Fitting an antibody to a mixed surface on a Bacteroidota SRPBCC protein

A surface that mixes charged side chains, aromatic rings and glycine-containing loops poses a difficult chemical problem, because a binder must cover the nonpolar parts while replacing the water it strips from the polar ones. The target here, an SRPBCC domain-containing protein from Bacteroidota, presents such a surface, and the binder is an antibody Fv. All structures and binding outcomes below are computed, with no experimental measurement behind them.

Target sequence, possibly one domain of the protein: MKTRTLRQTASFTATPKEVYDLLMDSRKHGKLVGGKVTMSRKAGGKFNVFDGYCHGYNIQLVEGKKIVQAWHFAEDGWPEDHFSTCTFTFQKSATGTRLTFVQQGIPDHLVESLKGGWKQYYWEPMKLQLSRK

Starting heavy (HC) and light (LC) chains: VH: EVQLVESGGGLVQPGGSLRLSCAASGFIFNRGSTHWVRQAPGKGLEWVAYIISAHNYKSYADSVKGRFTISADTSKNTAYLQMNSLRAEDTAVYYCARRRQVDYGSDDLSSLDGLEYWGQGTLVTVSS VL: DIQMTQSPSSLSASVGDRVTITCRASQSIDDDLAWYQQKPGKAPKLLIYSASNLASGVPSRFSGSRSGTDFTLTISSLQPEDFATYYCQQYYTSPYTFGQGTKVEIK

Modelled complex:
Amino acid sequence: MKTRTLRQTASFTATPKEVYDLLMDSRKHGKLVGGKVTMSRKAGGKFNVFDGYCHGYNIQLVEGKKIVQAWHFAEDGWPEDHFSTCTFTFQKSATGTRLTFVQQGIPDHLVESLKGGWKQYYWEPMKLQLSRK
Amino acid sequence: EVQLVESGGGLVQPGGSLRLSCAASGFIFNRGSTHWVRQAPGKGLEWVAYIISAHNYKSYADSVKGRFTISADTSKNTAYLQMNSLRAEDTAVYYCARRRQVDYGSDDLSSLDGLEYWGQGTLVTVSS
Amino acid sequence: DIQMTQSPSSLSASVGDRVTITCRASQSIDDDLAWYQQKPGKAPKLLIYSASNLASGVPSRFSGSRSGTDFTLTISSLQPEDFATYYCQQYYTSPYTFGQGTKVEIK
């Protein structure tokens, strides 16, 4: 199976810890995506989105700085035992946080769908959910 | 104000088909879920299915899996329940319901919780 | 599937009485439990979410609590408009099952 890598960036006015915590907190992450999320805060711990539609486990966690996770999507043509690797890197900026996102191992036919999906369902609503005042 | 209105109920013979609609007014198709809940005459509530329209993610109760299909048309703010191979035990009032709308600008997490908005229900009768 | 066992199935009470309804989950569901009120011919109305939080516009005489897998709805002083059927529902995992209901009747 051919796979591809997706790379995206986004900027937020919140601190790196606040952006990190949004993604690692089950209820904040669930609010973001509009569905149930269970998220372990431990390396090796499991997570689920939408009762396992998206699921995986944490590979590396550096609080406020980095999240590395294995992600499986229950989509047609995604092998049951295949996981992509998602890396979220948070850097402090003058106005808040710059996120760099890299997803390796995406089944080739799903790249454009996931490219749009991360922007529409994660980065854009994260700007709204994190921009309080 | 959020308002949900079901339609499409009626009398149908066993083995028949019927499509229910849940029309939403107000802004509720953002990033939430729409649920169908039914209640047989004189009985309790039974959860049937839901859809997270933004992701086209669907889940069904075992009693309807393979016979019912939930869908949504976000351009019309409407969810649908296609009911095929209907049986007498499918006779019920069918409600559509939604969680509270997401307010990204607040600390409120209640959009993840119980079903805040309900329609009036539509009666489906499956009888020879 | 998670079964929700509600008790009692019905009760009779007078205005001003304290009423307690319980709901037991067949497994842990954290605080992912809601309570609904339903009057005849009407849709259910959300009373309590996340086990103990009052929904918007719900009178403070209603309260919810949790002990392990046991959940309780309490009406501290029953009012005439509280005669209805009450349902619990878990939303921890699909299917999001309801309890069988508790009918509260005037004595």

Numbering runs sequentially along each chain. Antibody residues carry HC or LC, and unprefixed residues belong to the target. Each candidate is made from, and compared with, the incumbent, the best design so far.

The first candidate, HC Y50K + HC D113Y, underperforms badly in silico. In the starting design, HC Tyr50 hydrogen-bonds to Asp51 and HC Asp113 forms a salt bridge with Arg27. Lysine could in principle pair with Asp51, but the model cannot place this candidate reliably, and either mutation may be responsible.

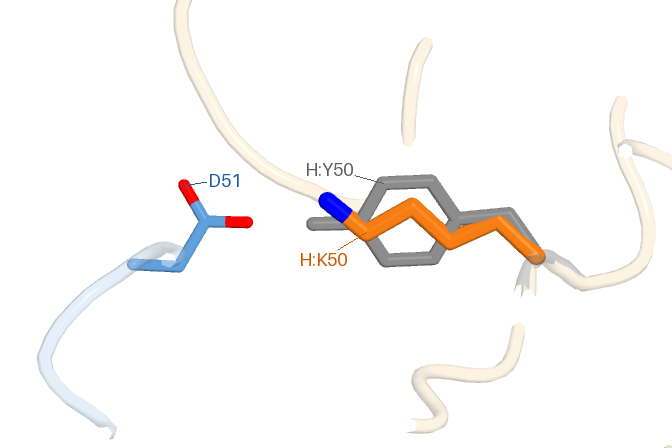
HC Y50K near Asp51, overlaid on the earlier pose, with the old side chain gray, the new one orange and target residues blue. Each close-up shows one of several predicted models, with close polar atoms joined by dashes; only those that persist from model to model count as bonds in the text.

HC A54L + LC Y92E is strongly disfavored by the calculation. HC Ala54, in CDR-H2, rests against Tyr121 and hydrogen-bonds to it through the backbone, while LC Tyr92 lies against Lys36. Leucine may crowd a close approach, although without a dependable predicted complex this remains conjecture.

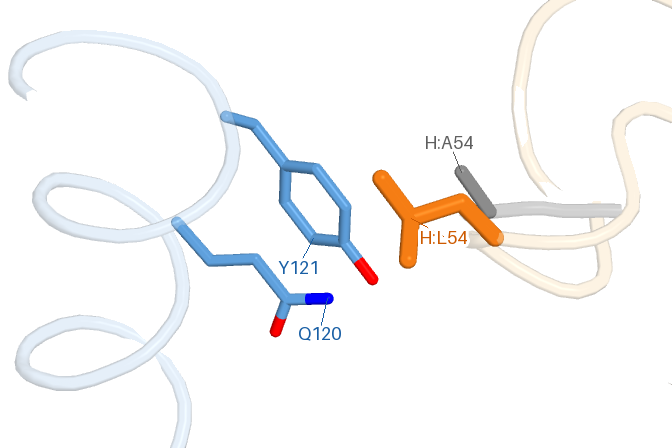
HC A54L beside Gln120 and Tyr121, overlaid on the earlier pose.

HC H55F + HC G105L is a better predicted binder and becomes the incumbent. HC Phe55 gives up the histidine's hydrogen bond to the Val33 backbone, but adds Tyr53 to its contacts with Phe50 and Tyr121. In CDR-H3, HC Leu105 keeps the glycine's backbone bond to Arg132 and now lies against Leu128, Gln129 and Arg132. Extra nonpolar burial plausibly outweighs the loss of nearby contacts with Lys31 and Leu32, though the mutations' shares cannot be separated.

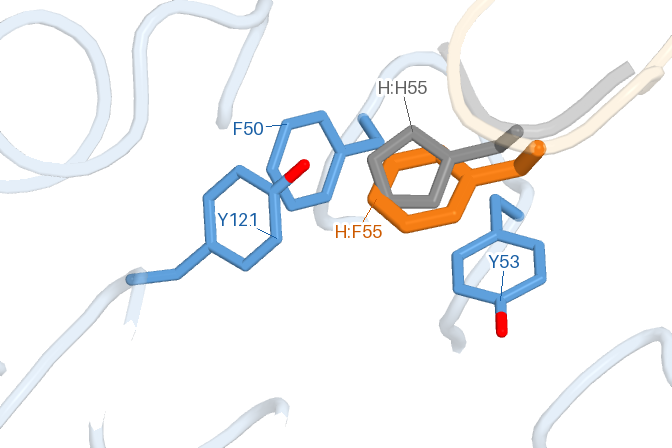
HC H55F among Phe50, Tyr53 and Tyr121, with the old binder overlaid on the new pose.

HC D107W is predicted to be very harmful. HC Asp107, initially paired with Arg132, only grazes Lys31 in the incumbent, yet replacing it leaves no credible docking arrangement. So light a contact explains little, but both the lost charge and the added bulk may matter near these basic residues.

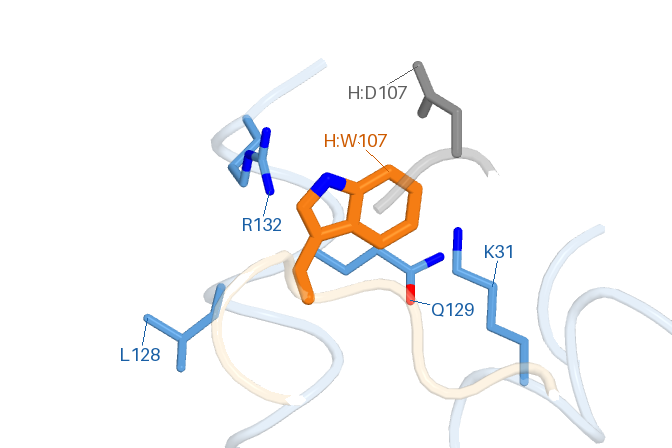
HC D107W near Lys31, Leu128, Gln129 and Arg132, overlaid on the earlier pose.

HC L109P is favored by the calculation and is carried forward. The leucine lies against Arg27 and Lys31, whereas the proline merely brushes Lys31. Neighboring residues gain contacts, HC Tyr104 with Leu32, HC Ser110 with Arg27 and HC Leu112 with Gly34. Proline restricts the backbone, so it probably helps by shaping CDR-H3.

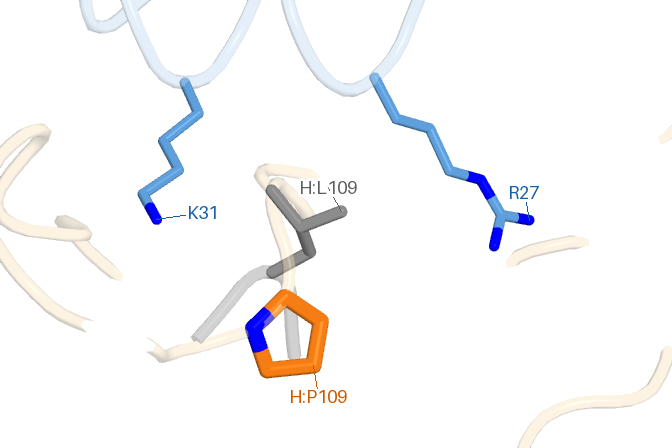
HC L109P beside Arg27 and Lys31.

LC D32P + LC S50Y is much less likely to bind, by the model. It removes the salt bridge from LC Asp32 to Lys36 and the hydroxyl through which LC Ser50 bonds to Arg27. No trustworthy pose emerges, and lost polar pairing, a distorted CDR-L1 or the larger tyrosine could each contribute.

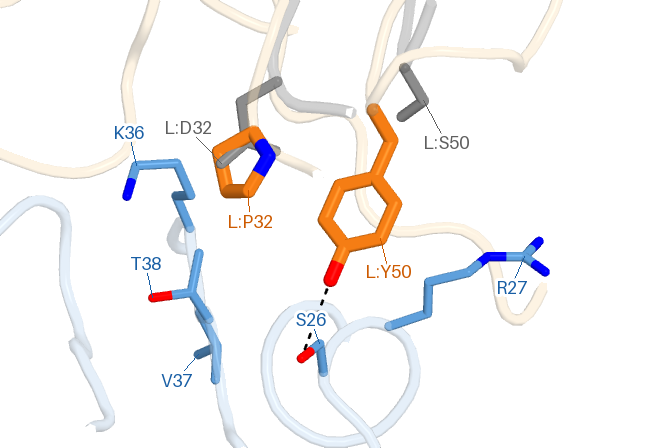
LC D32P + LC S50Y near Ser26, Arg27, Lys36, Val37 and Thr38.

HC S110Y + LC Y96W proves a far poorer predicted binder, with an uncertain position on the target. HC Ser110 sits close enough to bond to the backbone of Arg27 and Lys28, where a ring may not fit. Tryptophan, meanwhile, lacks the hydroxyl that LC Tyr96 offers Asp51.

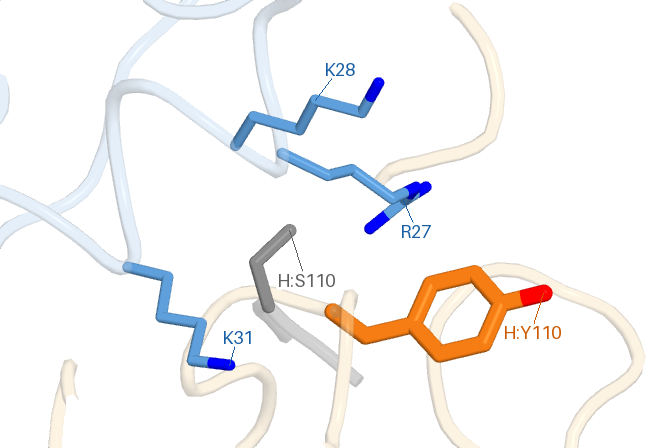
HC S110Y near Arg27, Lys28 and Lys31.

HC F55V + HC R99F falls far behind the incumbent in silico. HC Val55 touches Tyr53 but no longer reaches Phe50 or Tyr121. HC Arg99 loses its salt bridge to Asp51, and the phenylalanine replacing it finds no lasting partner. Both losses are plausible causes, and new contacts elsewhere do not compensate.

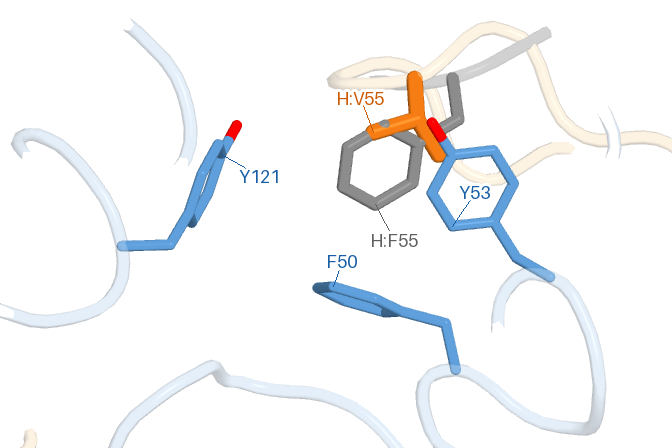
HC F55V with Phe50, Tyr53 and Tyr121.

HC N30D + LC Y92A is predicted to be helpful, and both mutations are kept. Neither position contacts the target consistently before or after, LC Tyr92 having already left Lys36 in the incumbent. The contacts therefore do not explain the gain.

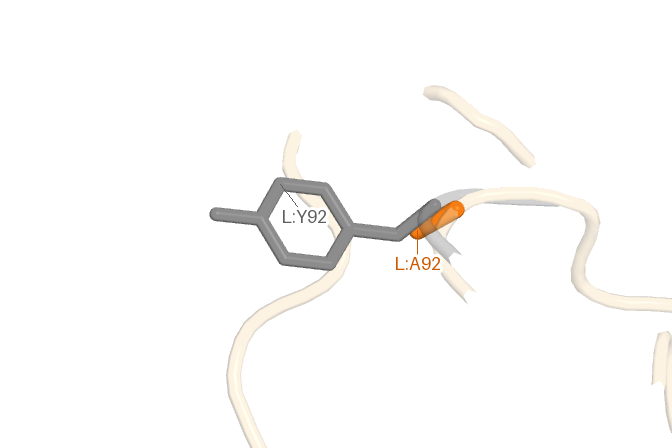
LC Y92A, with no target residue close enough to be drawn.

HC D107N underperforms in silico. Aspartate and asparagine alike only skim Lys31 and Arg132, although HC Leu105 loses its contact with Gln129. Because the mutation removes charge while nearly preserving size, it suggests that attraction to the basic neighbors matters even without a tight salt bridge. The tryptophan result fits this reading.

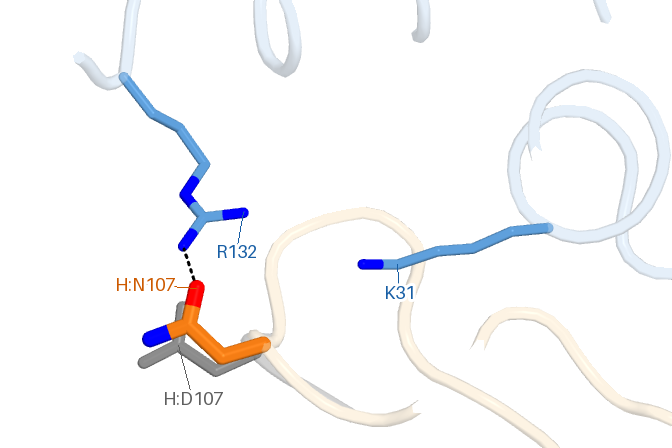
HC D107N near Lys31 and Arg132.

HC I52Y + HC F55E is heavily disfavored by the calculation. HC Tyr52 retains the isoleucine's contacts with Phe50 and Asp51 and adds hydrogen bonds to Asp51 and the Lys36 backbone. HC Glu55, however, loses Tyr121 and sets a carboxylate against Phe50 and Tyr53. The cost of burying that charge may exceed the value of the new bonds, though the tyrosine could also be at fault.

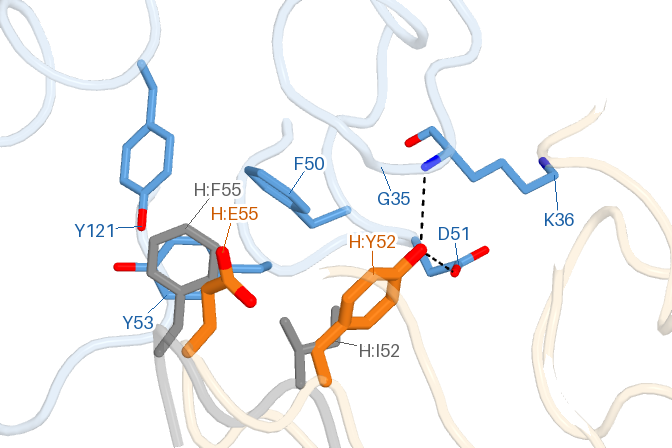
HC I52Y + HC F55E among Gly35, Lys36, Phe50, Asp51, Tyr53 and Tyr121.

HC L105Y + HC S110Y is far less likely to bind, by the model. HC Tyr105 makes only glancing contact with Leu128 and Arg132, losing the leucine's close fit and backbone hydrogen bond. HC Tyr110 lies against Arg27 as the serine now does. The visible damage is mainly at HC position 105, but HC S110Y has now appeared in two poor candidates and may share the blame.

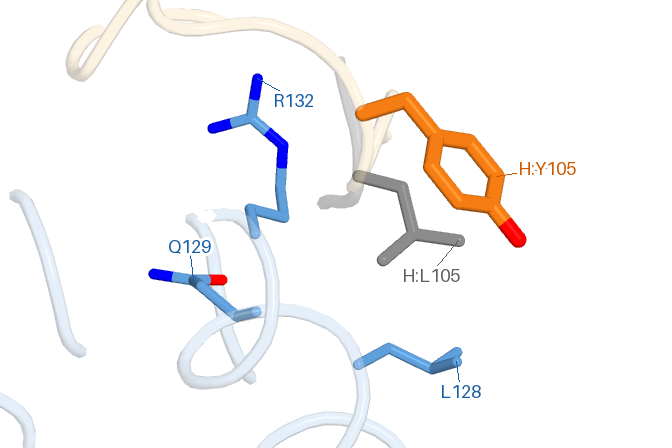
HC L105Y beside Leu128, Gln129 and Arg132.

HC D108A + LC Y91D outperforms the incumbent in silico and replaces it. HC Ala108 loses the aspartate's backbone bond to Lys31. In CDR-L3, where tyrosine simply leans on Lys36, LC Asp91 forms a salt bridge and a backbone hydrogen bond with it. HC Ser33 also gains a bond to Asp51, and HC Arg31 reaches Phe50. The new charge pair is the likeliest benefit and may offset the approach of positive HC Arg99 to Lys36, but neither mutation is tested alone.

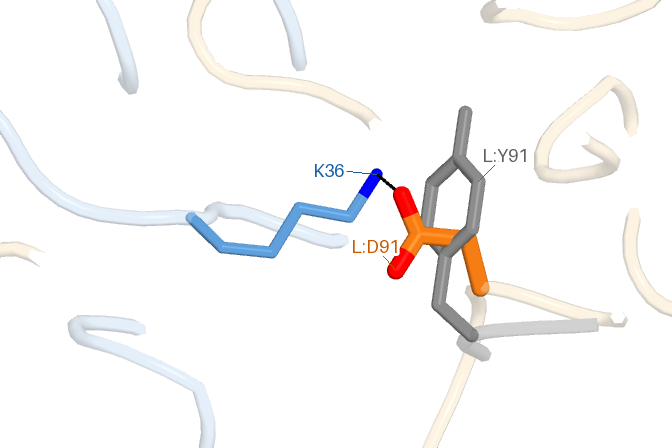
LC Y91D beside Lys36, with the old binder overlaid on the new pose.

LC D91Y + LC Y96R is predicted to be severely harmful. Restoring LC Tyr91 trades the polar bonds to Lys36 for simple packing. LC Arg96 makes a salt bridge to Asp51 in place of a hydrogen bond, but HC Ser33 and HC Ile52 lose their contacts with that residue. Removing an acid and adding a base probably leaves too much positive charge around Lys36 and HC Arg99.

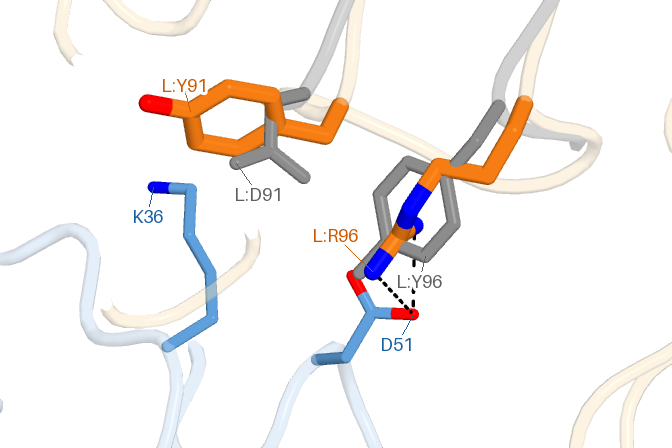
LC D91Y + LC Y96R near Lys36 and Asp51, with the old binder overlaid on the new pose.

The best design overall carries HC N30D + HC H55F + HC G105L + HC D108A + HC L109P + LC Y91D + LC Y92A. It is a far better predicted binder than the start, and its interface is modelled with confidence.

Final sequences: VH: EVQLVESGGGLVQPGGSLRLSCAASGFIFDRGSTHWVRQAPGKGLEWVAYIISAFNYKSYADSVKGRFTISADTSKNTAYLQMNSLRAEDTAVYYCARRRQVDYLSDAPSSLDGLEYWGQGTLVTVSS VL: DIQMTQSPSSLSASVGDRVTITCRASQSIDDDLAWYQQKPGKAPKLLIYSASNLASGVPSRFSGSRSGTDFTLTISSLQPEDFATYYCQQDATSPYTFGQGTKVEIK

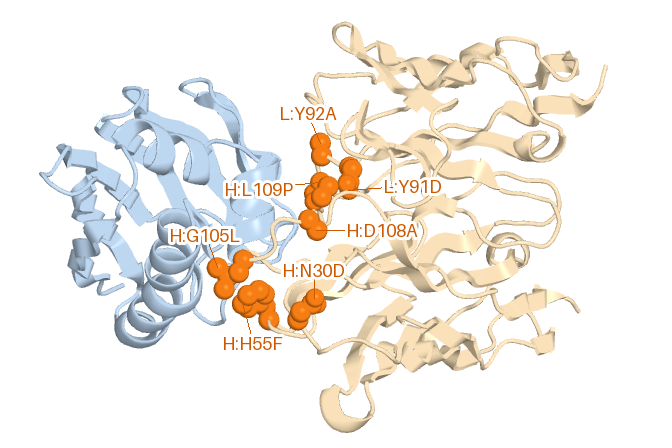
The final complex, with the target pale blue, the binder pale orange and side chains that differ from the start as orange spheres.

The predictions favor nonpolar cover on two patches of this target. Phe50, Tyr53 and Tyr121 suit an aromatic ring, HC Phe55, flanked by HC Ile52 and HC Tyr57. The helical surface from Pro125 to Arg132 takes HC Tyr104 and the aliphatic HC Leu105, while HC Pro109 appears to support their loop.

The charged residues call for matched partners. In the final model, Lys36 pairs with LC Asp32, LC Asp91 and HC Asp113, and Arg132 with HC Asp107. Asp51 pairs with HC Arg99 and accepts hydrogen bonds from HC Ser33 and LC Tyr96.

The clearest thing to avoid, by these predictions, is replacing the acid at HC 107. On the weaker evidence of paired mutations, they also discourage a small or acidic residue at HC 55, tyrosine at HC 105 or HC 110, and extra positive charge near Lys36.